# A helical minibinder against a bacterial TIGR04076 family protein

The target, a bacterial TIGR04076 family protein: MEMKNLKVEVKKIIKRCGAKHQAGDYFFVKGKGKIQIPDNKEFCMYAISSLMPFLTGKQREDDLPDDDWIPETVELCCPNPDGVLFSITSL

The starting minibinder, 86 residues long: SREIELARRAVSKAAKAFLRAKDDKPKFRAGAIEFARQLVNQYRAHGGRSTALRNLNIAFIQQAIQLLRIRGVDVRQAERVLRQLQ

The target's site combines a nonpolar patch (Pro53, Phe54, Trp69), an acidic rim (Asp67, Glu72), and a strand with neighbouring loops (Leu76, Cys77, Pro81, Ile14). Binder helix 1 meets the rim and Trp69, helix 2 also reaches Trp69, and helix 3 runs from the patch to the loops.

All structures and effects on binding here are computed, not measured, and may be mistaken. Each step edits the reference, the best design so far, which is initially the starting sequence.

## Helix 3 and the acidic rim

Step 1, Gln63Thr/Leu67Ile, scores far below the reference. Binder Gln63 lies against target Leu76 and hydrogen-bonds to the backbone of Cys77, a residue that binder Leu67 also touches. The variant cannot be placed reliably. Its β-branched side chains may reach the strand less well and suit a helix poorly.

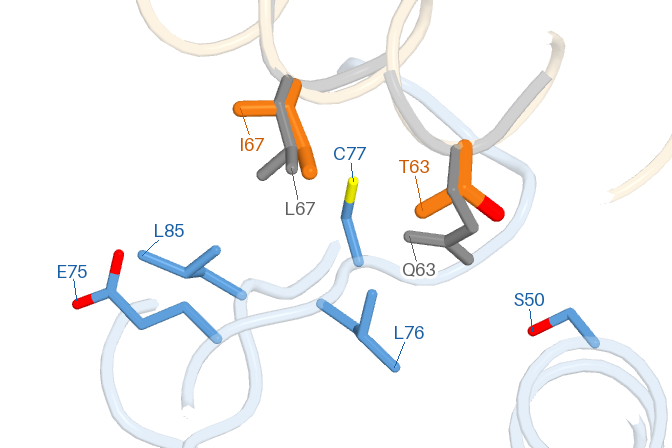
Gln63Thr/Leu67Ile overlaid on the reference pose near target Leu76 and Cys77, with old side chains gray, new ones orange and target residues blue. In every panel, a dashed line is a polar contact in that particular model; the description keeps to bonds found in a majority of the models.

Step 2, Gln66Asn/Arg69Ala, ranks higher and becomes the reference. Binder Gln66 hydrogen-bonds to the backbone of target Pro79 and touches Pro81, whereas the shorter asparagine only grazes Cys77, Cys78 and Pro79. Binder Ala69 keeps the arginine's contact with target Pro81. These contacts do not explain the gain.

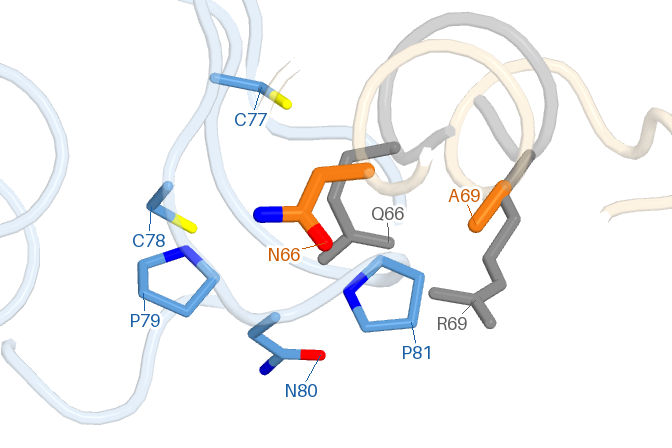
Gln66Asn/Arg69Ala beside the target segment from Cys77 to Pro81.

With Arg20His/Ile70Trp in step 3, predicted binding is greatly reduced. In the reference, binder Arg20 forms a salt bridge with target Glu72, and binder Ile70 sits among target Ile14, Cys77 and Pro81. No dependable pose emerges. The mostly neutral histidine, the bulky indole or both could be responsible.

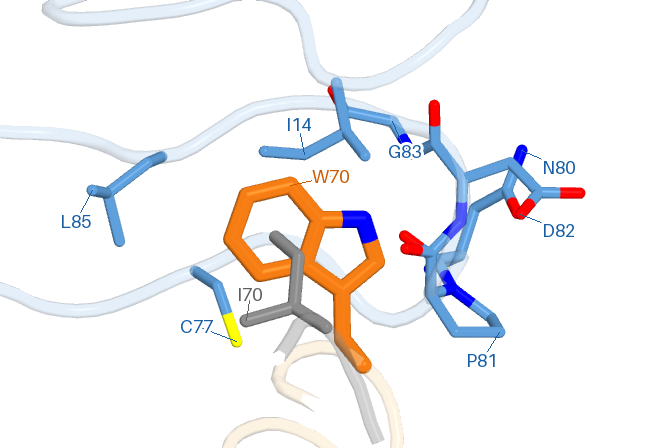
Ile70Trp overlaid on the reference pose near target Ile14, Cys77 and Pro81.

Step 4, Leu56Lys/Leu67Pro/Ile70Val, underperforms heavily in silico. It alters three nonpolar contacts: binder Leu56 with target Pro53, binder Leu67 with target Leu76 and Cys77, and binder Ile70 with its niche by target Ile14. The variant's placement is uncertain. Proline plausibly disrupts helix 3, although its effect is not isolated.

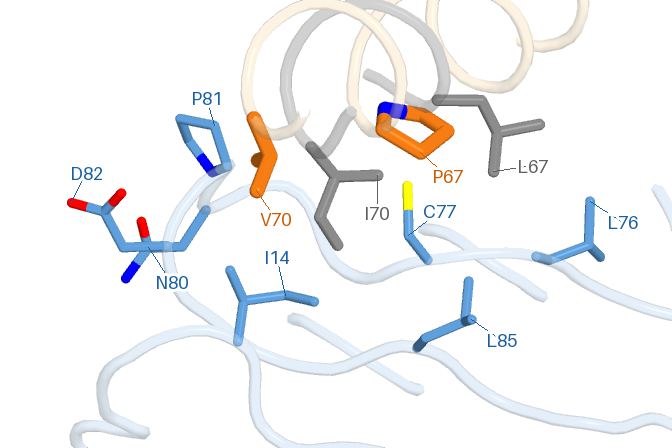
Leu67Pro and Ile70Val superimposed on the reference pose by target Ile14, Leu76 and Cys77.

Arg8Asn/Lys16Ala, step 5, ranks far lower. Binder Arg8 rests on target Pro65 and pairs with Asp67. Binder Lys16 hydrogen-bonds to the backbone of target Asp67 and lies along Trp69 and Glu72. The variant has no convincing pose, perhaps because it withdraws two long, positive side chains from an acidic surface.

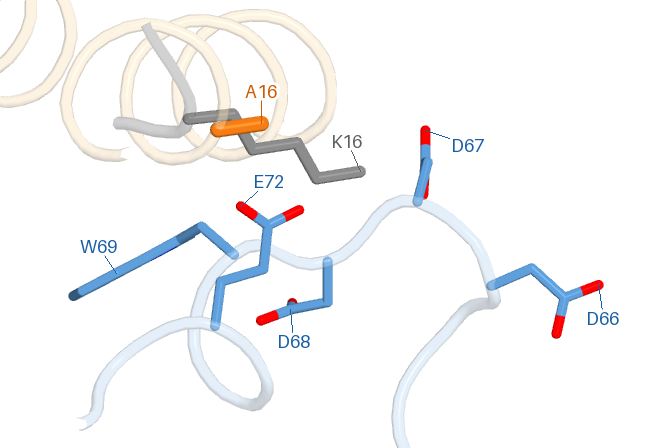
Lys16Ala overlaid on the reference pose near target Asp67, Trp69 and Glu72.

In step 6, Gly31Ala/Asn66Lys scores below the reference. Binder position 31 has no steady target contact in either form. Binder Lys66 lies more fully against target Cys77, Cys78 and Pro79 than the asparagine does, so the contacts give no clear reason for the decline.

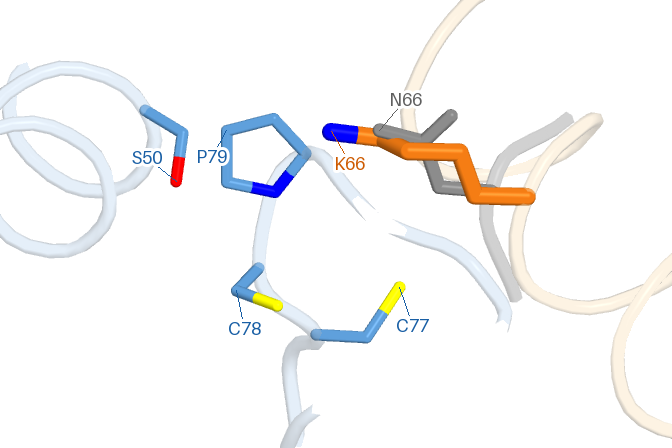
Asn66Lys beside target Cys77, Cys78 and Pro79.

## The nonpolar patch and its flanks

Step 7 introduces Asn55Gln/Phe60Met, and the modelled interface deteriorates. Binder Phe60 spans target Pro53, Phe54 and Trp69. Methionine gives up Pro53, which binder Gln55 only brushes. Target Trp69 loses binder Phe35 but gains binder Val11 and Ser12, and binder Arg8 adds a salt bridge to target Asp68. A ring may suit this patch better than a flexible chain.

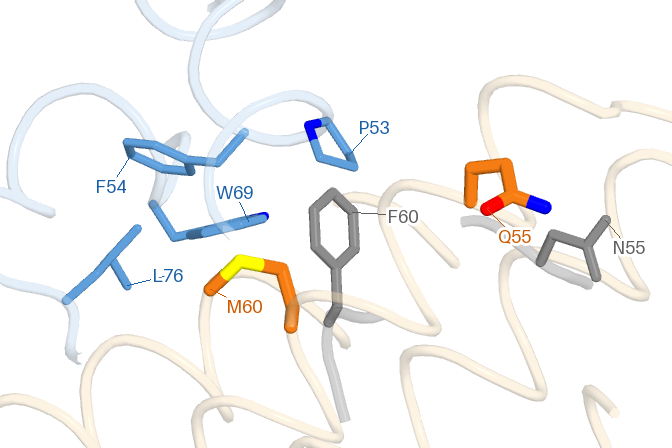
Asn55Gln/Phe60Met with target Pro53, Phe54 and Trp69.

Phe35Trp/Phe60Tyr, step 8, scores far below the reference. Both binder phenylalanines contact target Trp69. In the variant the pose shifts: binder Trp35 scarcely reaches that residue, binder Tyr60 retains only target Pro53, and binder Lys16 stops resting against target Asp67. Enlarging both rings together may crowd the patch, but neither edit can be blamed alone.

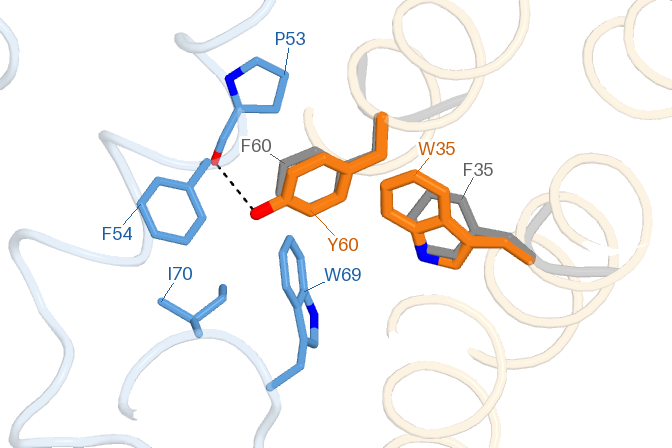
Phe35Trp/Phe60Tyr near target Pro53, Phe54 and Trp69, with the old binder laid onto the new pose.

With Phe60Trp/Ile70Glu in step 9, predicted binding is improved, and both edits carry forward. Binder Trp60 leaves target Pro53, keeps Phe54 and Trp69, and extends to the target's Ile70, Thr73 and Leu76. Binder Glu70 keeps target Ile14 and trades Cys77 and Pro81 for a salt bridge with Lys12. Nearby, binder Val11 gains target Trp69, and binder Ala59 moves from target Pro53 to Phe54. The broader ring, the new charge pair or both may supply the gain.

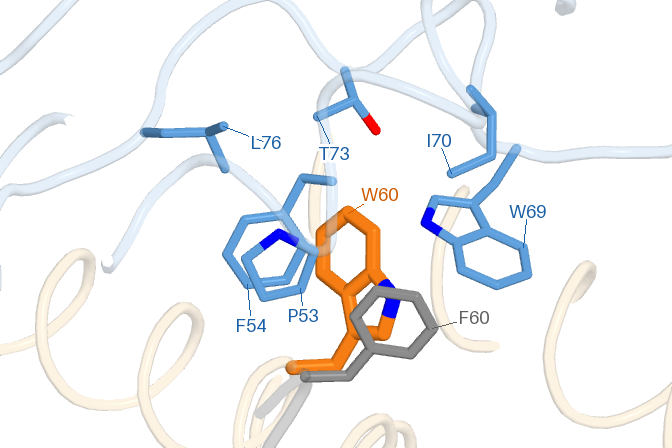
Phe60Trp among target Phe54, Trp69, Ile70, Thr73 and Leu76.

## Helix 1 opposite target Trp69 and Glu72

Step 10, Arg20Pro/Lys22Leu, ranks far lower. The edits remove binder Arg20's salt bridge to target Glu72 and replace a loop lysine that lightly touches target Glu75. The complex is not modelled with confidence. Lost positive charge and distortion of helix 1 by proline are both plausible causes.

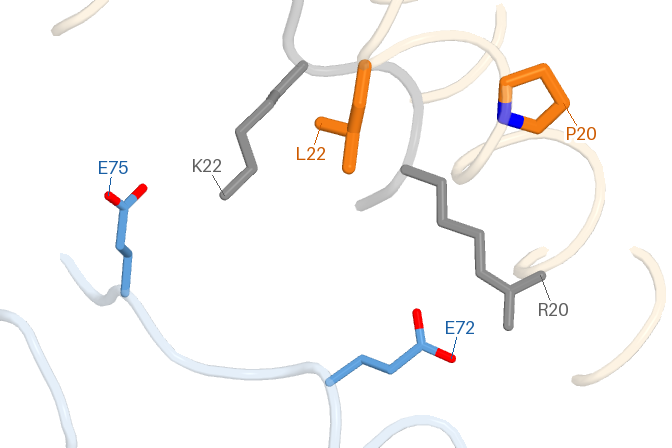
Arg20Pro/Lys22Leu overlaid on the reference pose near target Glu72 and Glu75.

Ala15Gly, step 11, outperforms the reference in silico and replaces it. Without its methyl group, binder position 15 only skims target Trp69, and binder Ser12 loses hydrogen bonds to the backbone of target Asp67 and Trp69. The gain belongs to this edit, but the contacts do not account for it. Extra room for the target's indole is one possibility.

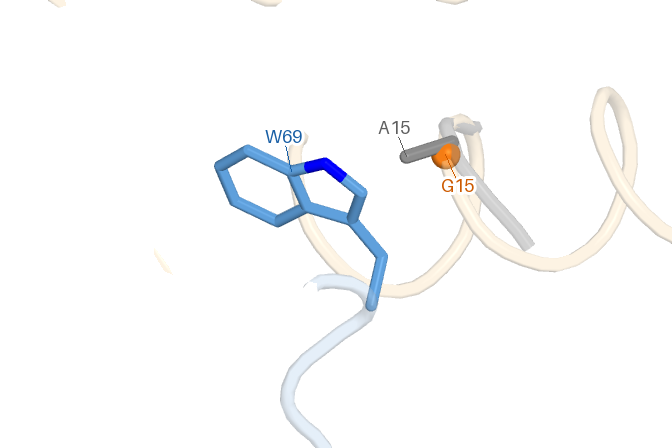
Ala15Gly opposite target Trp69.

In step 12, Gly15Ala/Trp60Tyr makes the modelled interface deteriorate sharply. Binder Ala15 again presses on target Trp69, while binder Tyr60 holds target Phe54 and Trp69 but lacks tryptophan's reach to the target's Ile70 and Thr73. Among other changes, binder Arg71 loses its salt bridge with target Glu75. Undoing the previous gain probably contributes, and tyrosine's share is unresolved.

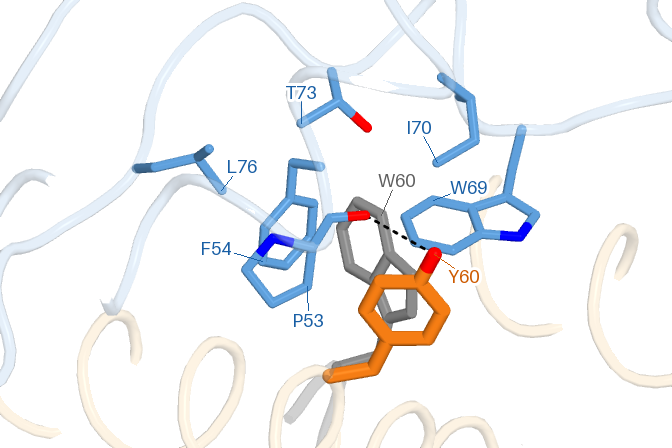
Trp60Tyr with target Phe54, Trp69, Ile70 and Thr73.

Step 13, Arg20Ala, reduces predicted binding. The salt bridge to target Glu72 disappears, and alanine makes no lasting contact. New contacts from binder Lys16 to target Asp67 and binder Leu56 to target Pro53 do not compensate. As a lone edit, this supports a useful role for the charge pair.

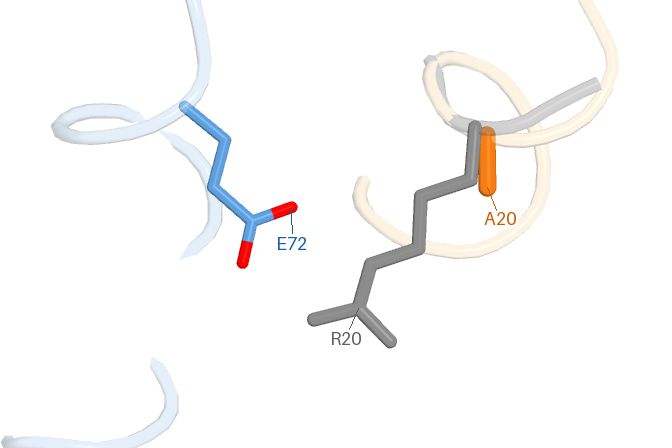
Arg20Ala opposite target Glu72.

## Across the patch and the strand

Leu56Gln/Leu67Phe/Glu70Phe, step 14, ranks lower. Binder Gln56 turns a faint contact with target Pro53 into a hydrogen bond to its backbone. Binder Phe67 spreads beyond target Cys77 to Glu75, Leu76 and Leu85. Binder Phe70 touches target Lys12 and Ile14 but cannot form the salt bridge, and the bridge from binder Arg71 to target Glu75 also goes. The lost charge pairs may outweigh the added packing.

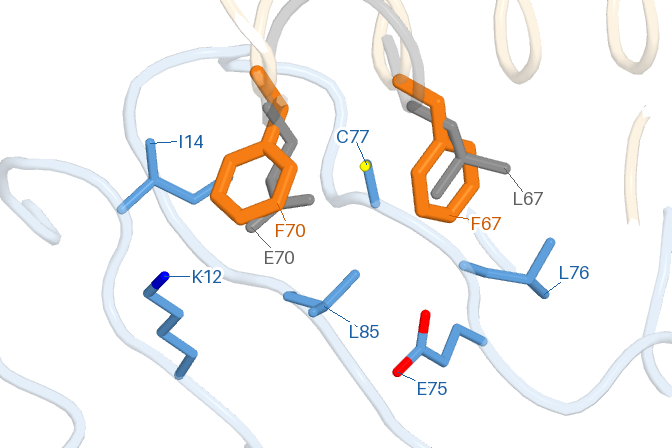
Leu67Phe and Glu70Phe near target Lys12, Ile14, Glu75 and Cys77.

Step 15, Leu19Phe, underperforms in silico. Binder Leu19 lies against target Glu72 and Thr73. The ring keeps Thr73 but exchanges Glu72 for Trp69, while binder Arg20 settles against target Glu72. As with binder position 15, added bulk from helix 1 may fit poorly beside the target's indole.

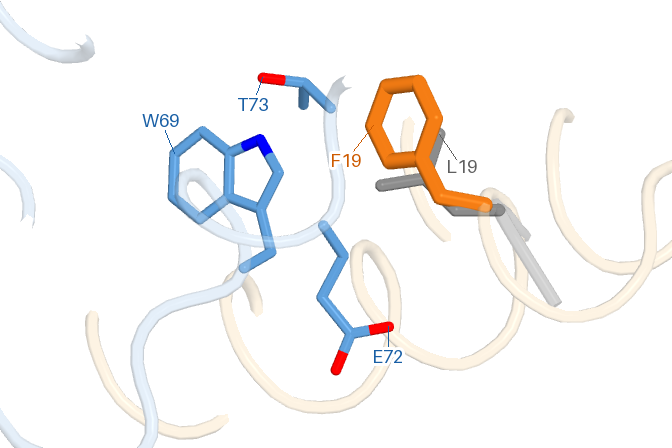
Leu19Phe among target Trp69, Glu72 and Thr73.

Trp60Tyr/Glu70Val/Gln77Glu, step 16, scores above the reference and takes its place. Binder Tyr60 gives up target Ile70 and Thr73, but covers Pro53, Phe54 and Trp69 and hydrogen-bonds to the Pro53 backbone. Binder Leu56 and Ala59 also close onto that proline. Binder Val70 forgoes the bridge to target Lys12 and nestles among Ile14, Cys77 and Pro81. Binder position 77, in helix 4, has no steady target contact before or after.

Tyrosine lacks this hydrogen bond in steps 8 and 12, where binder position 15 is alanine. Its value may depend on its surroundings, although none of the three edits is isolated here.

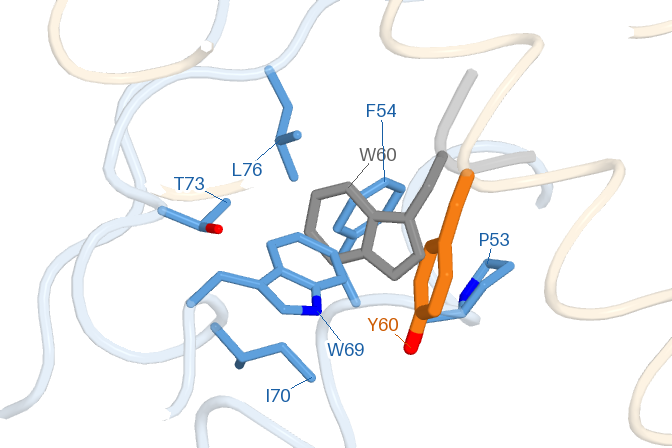
Trp60Tyr with target Pro53, Phe54 and Trp69.

With Phe35Val/Leu56Phe in step 17, predicted binding is sharply reduced. In the reference, binder Phe35 leans on target Trp69 and binder Leu56 on target Pro53. The variant yields no trustworthy arrangement. Shrinking one side chain may leave a gap, and enlarging the other may cause crowding.

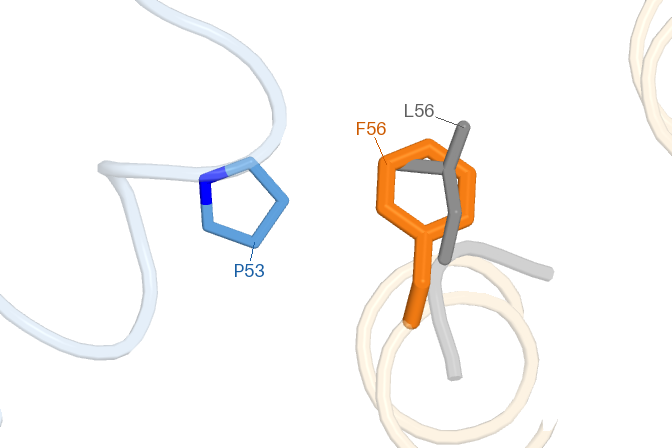
Leu56Phe superimposed on the reference pose beside target Pro53.

Step 18, Gln63Leu/Arg71Tyr, ranks far lower. Binder Gln63 touches target Phe54 and Leu76 and hydrogen-bonds to the Cys77 backbone, while binder Arg71 pairs with target Glu75. Leucine's side chain cannot make that hydrogen bond and tyrosine lacks the charge, which may explain why the pose is left unresolved.

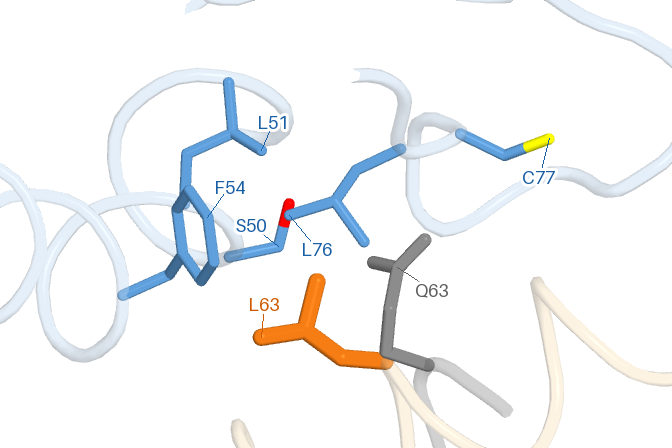
Gln63Leu overlaid on the reference pose near target Phe54, Leu76 and Cys77.

## The whole interface

The best design of the series comes from step 16: SREIELARRAVSKAGKAFLRAKDDKPKFRAGAIEFARQLVNQYRAHGGRSTALRNLNIAYIQQAINLLAVRGVDVREAERVLRQLQ

It ranks far higher than the start, from which it differs by Ala15Gly/Phe60Tyr/Gln66Asn/Arg69Ala/Ile70Val/Gln77Glu.

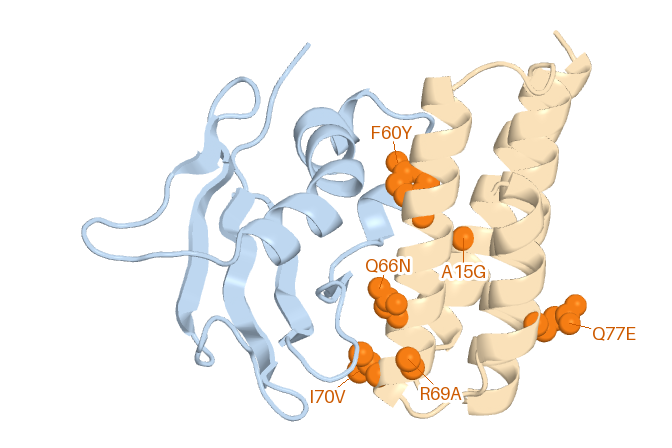
The final complex, with the target pale blue, the binder pale orange and side chains that differ from the start as orange spheres.

The predictions favor an aromatic residue at binder position 60, over target Phe54 and Trp69: tryptophan, or tyrosine where it can hydrogen-bond to the target's Pro53 backbone. Binder Phe35, Leu56 and Ala59 complete this nonpolar cover. On helix 1, glycine is preferred to alanine at 15 and leucine to phenylalanine at 19.

Opposite target Asp67, Glu72 and Glu75, the predictions favor long, positive side chains at binder positions 8, 16, 20 and 71, though only Arg20 is tested alone. Along the strand, the higher-ranking designs keep binder Gln63, with its hydrogen bond to the target backbone, and binder Leu67. Binder position 70 accommodates either a compact aliphatic residue or a glutamate paired with target Lys12, and short side chains suffice at 66 and 69.

The changes to avoid, mostly inferred from combined edits, are proline in the contacting helices, loss of positive charge opposite the acidic rim, replacement of binder Gln63 or Phe35, and bulky rings at binder positions 56, 67 and 70.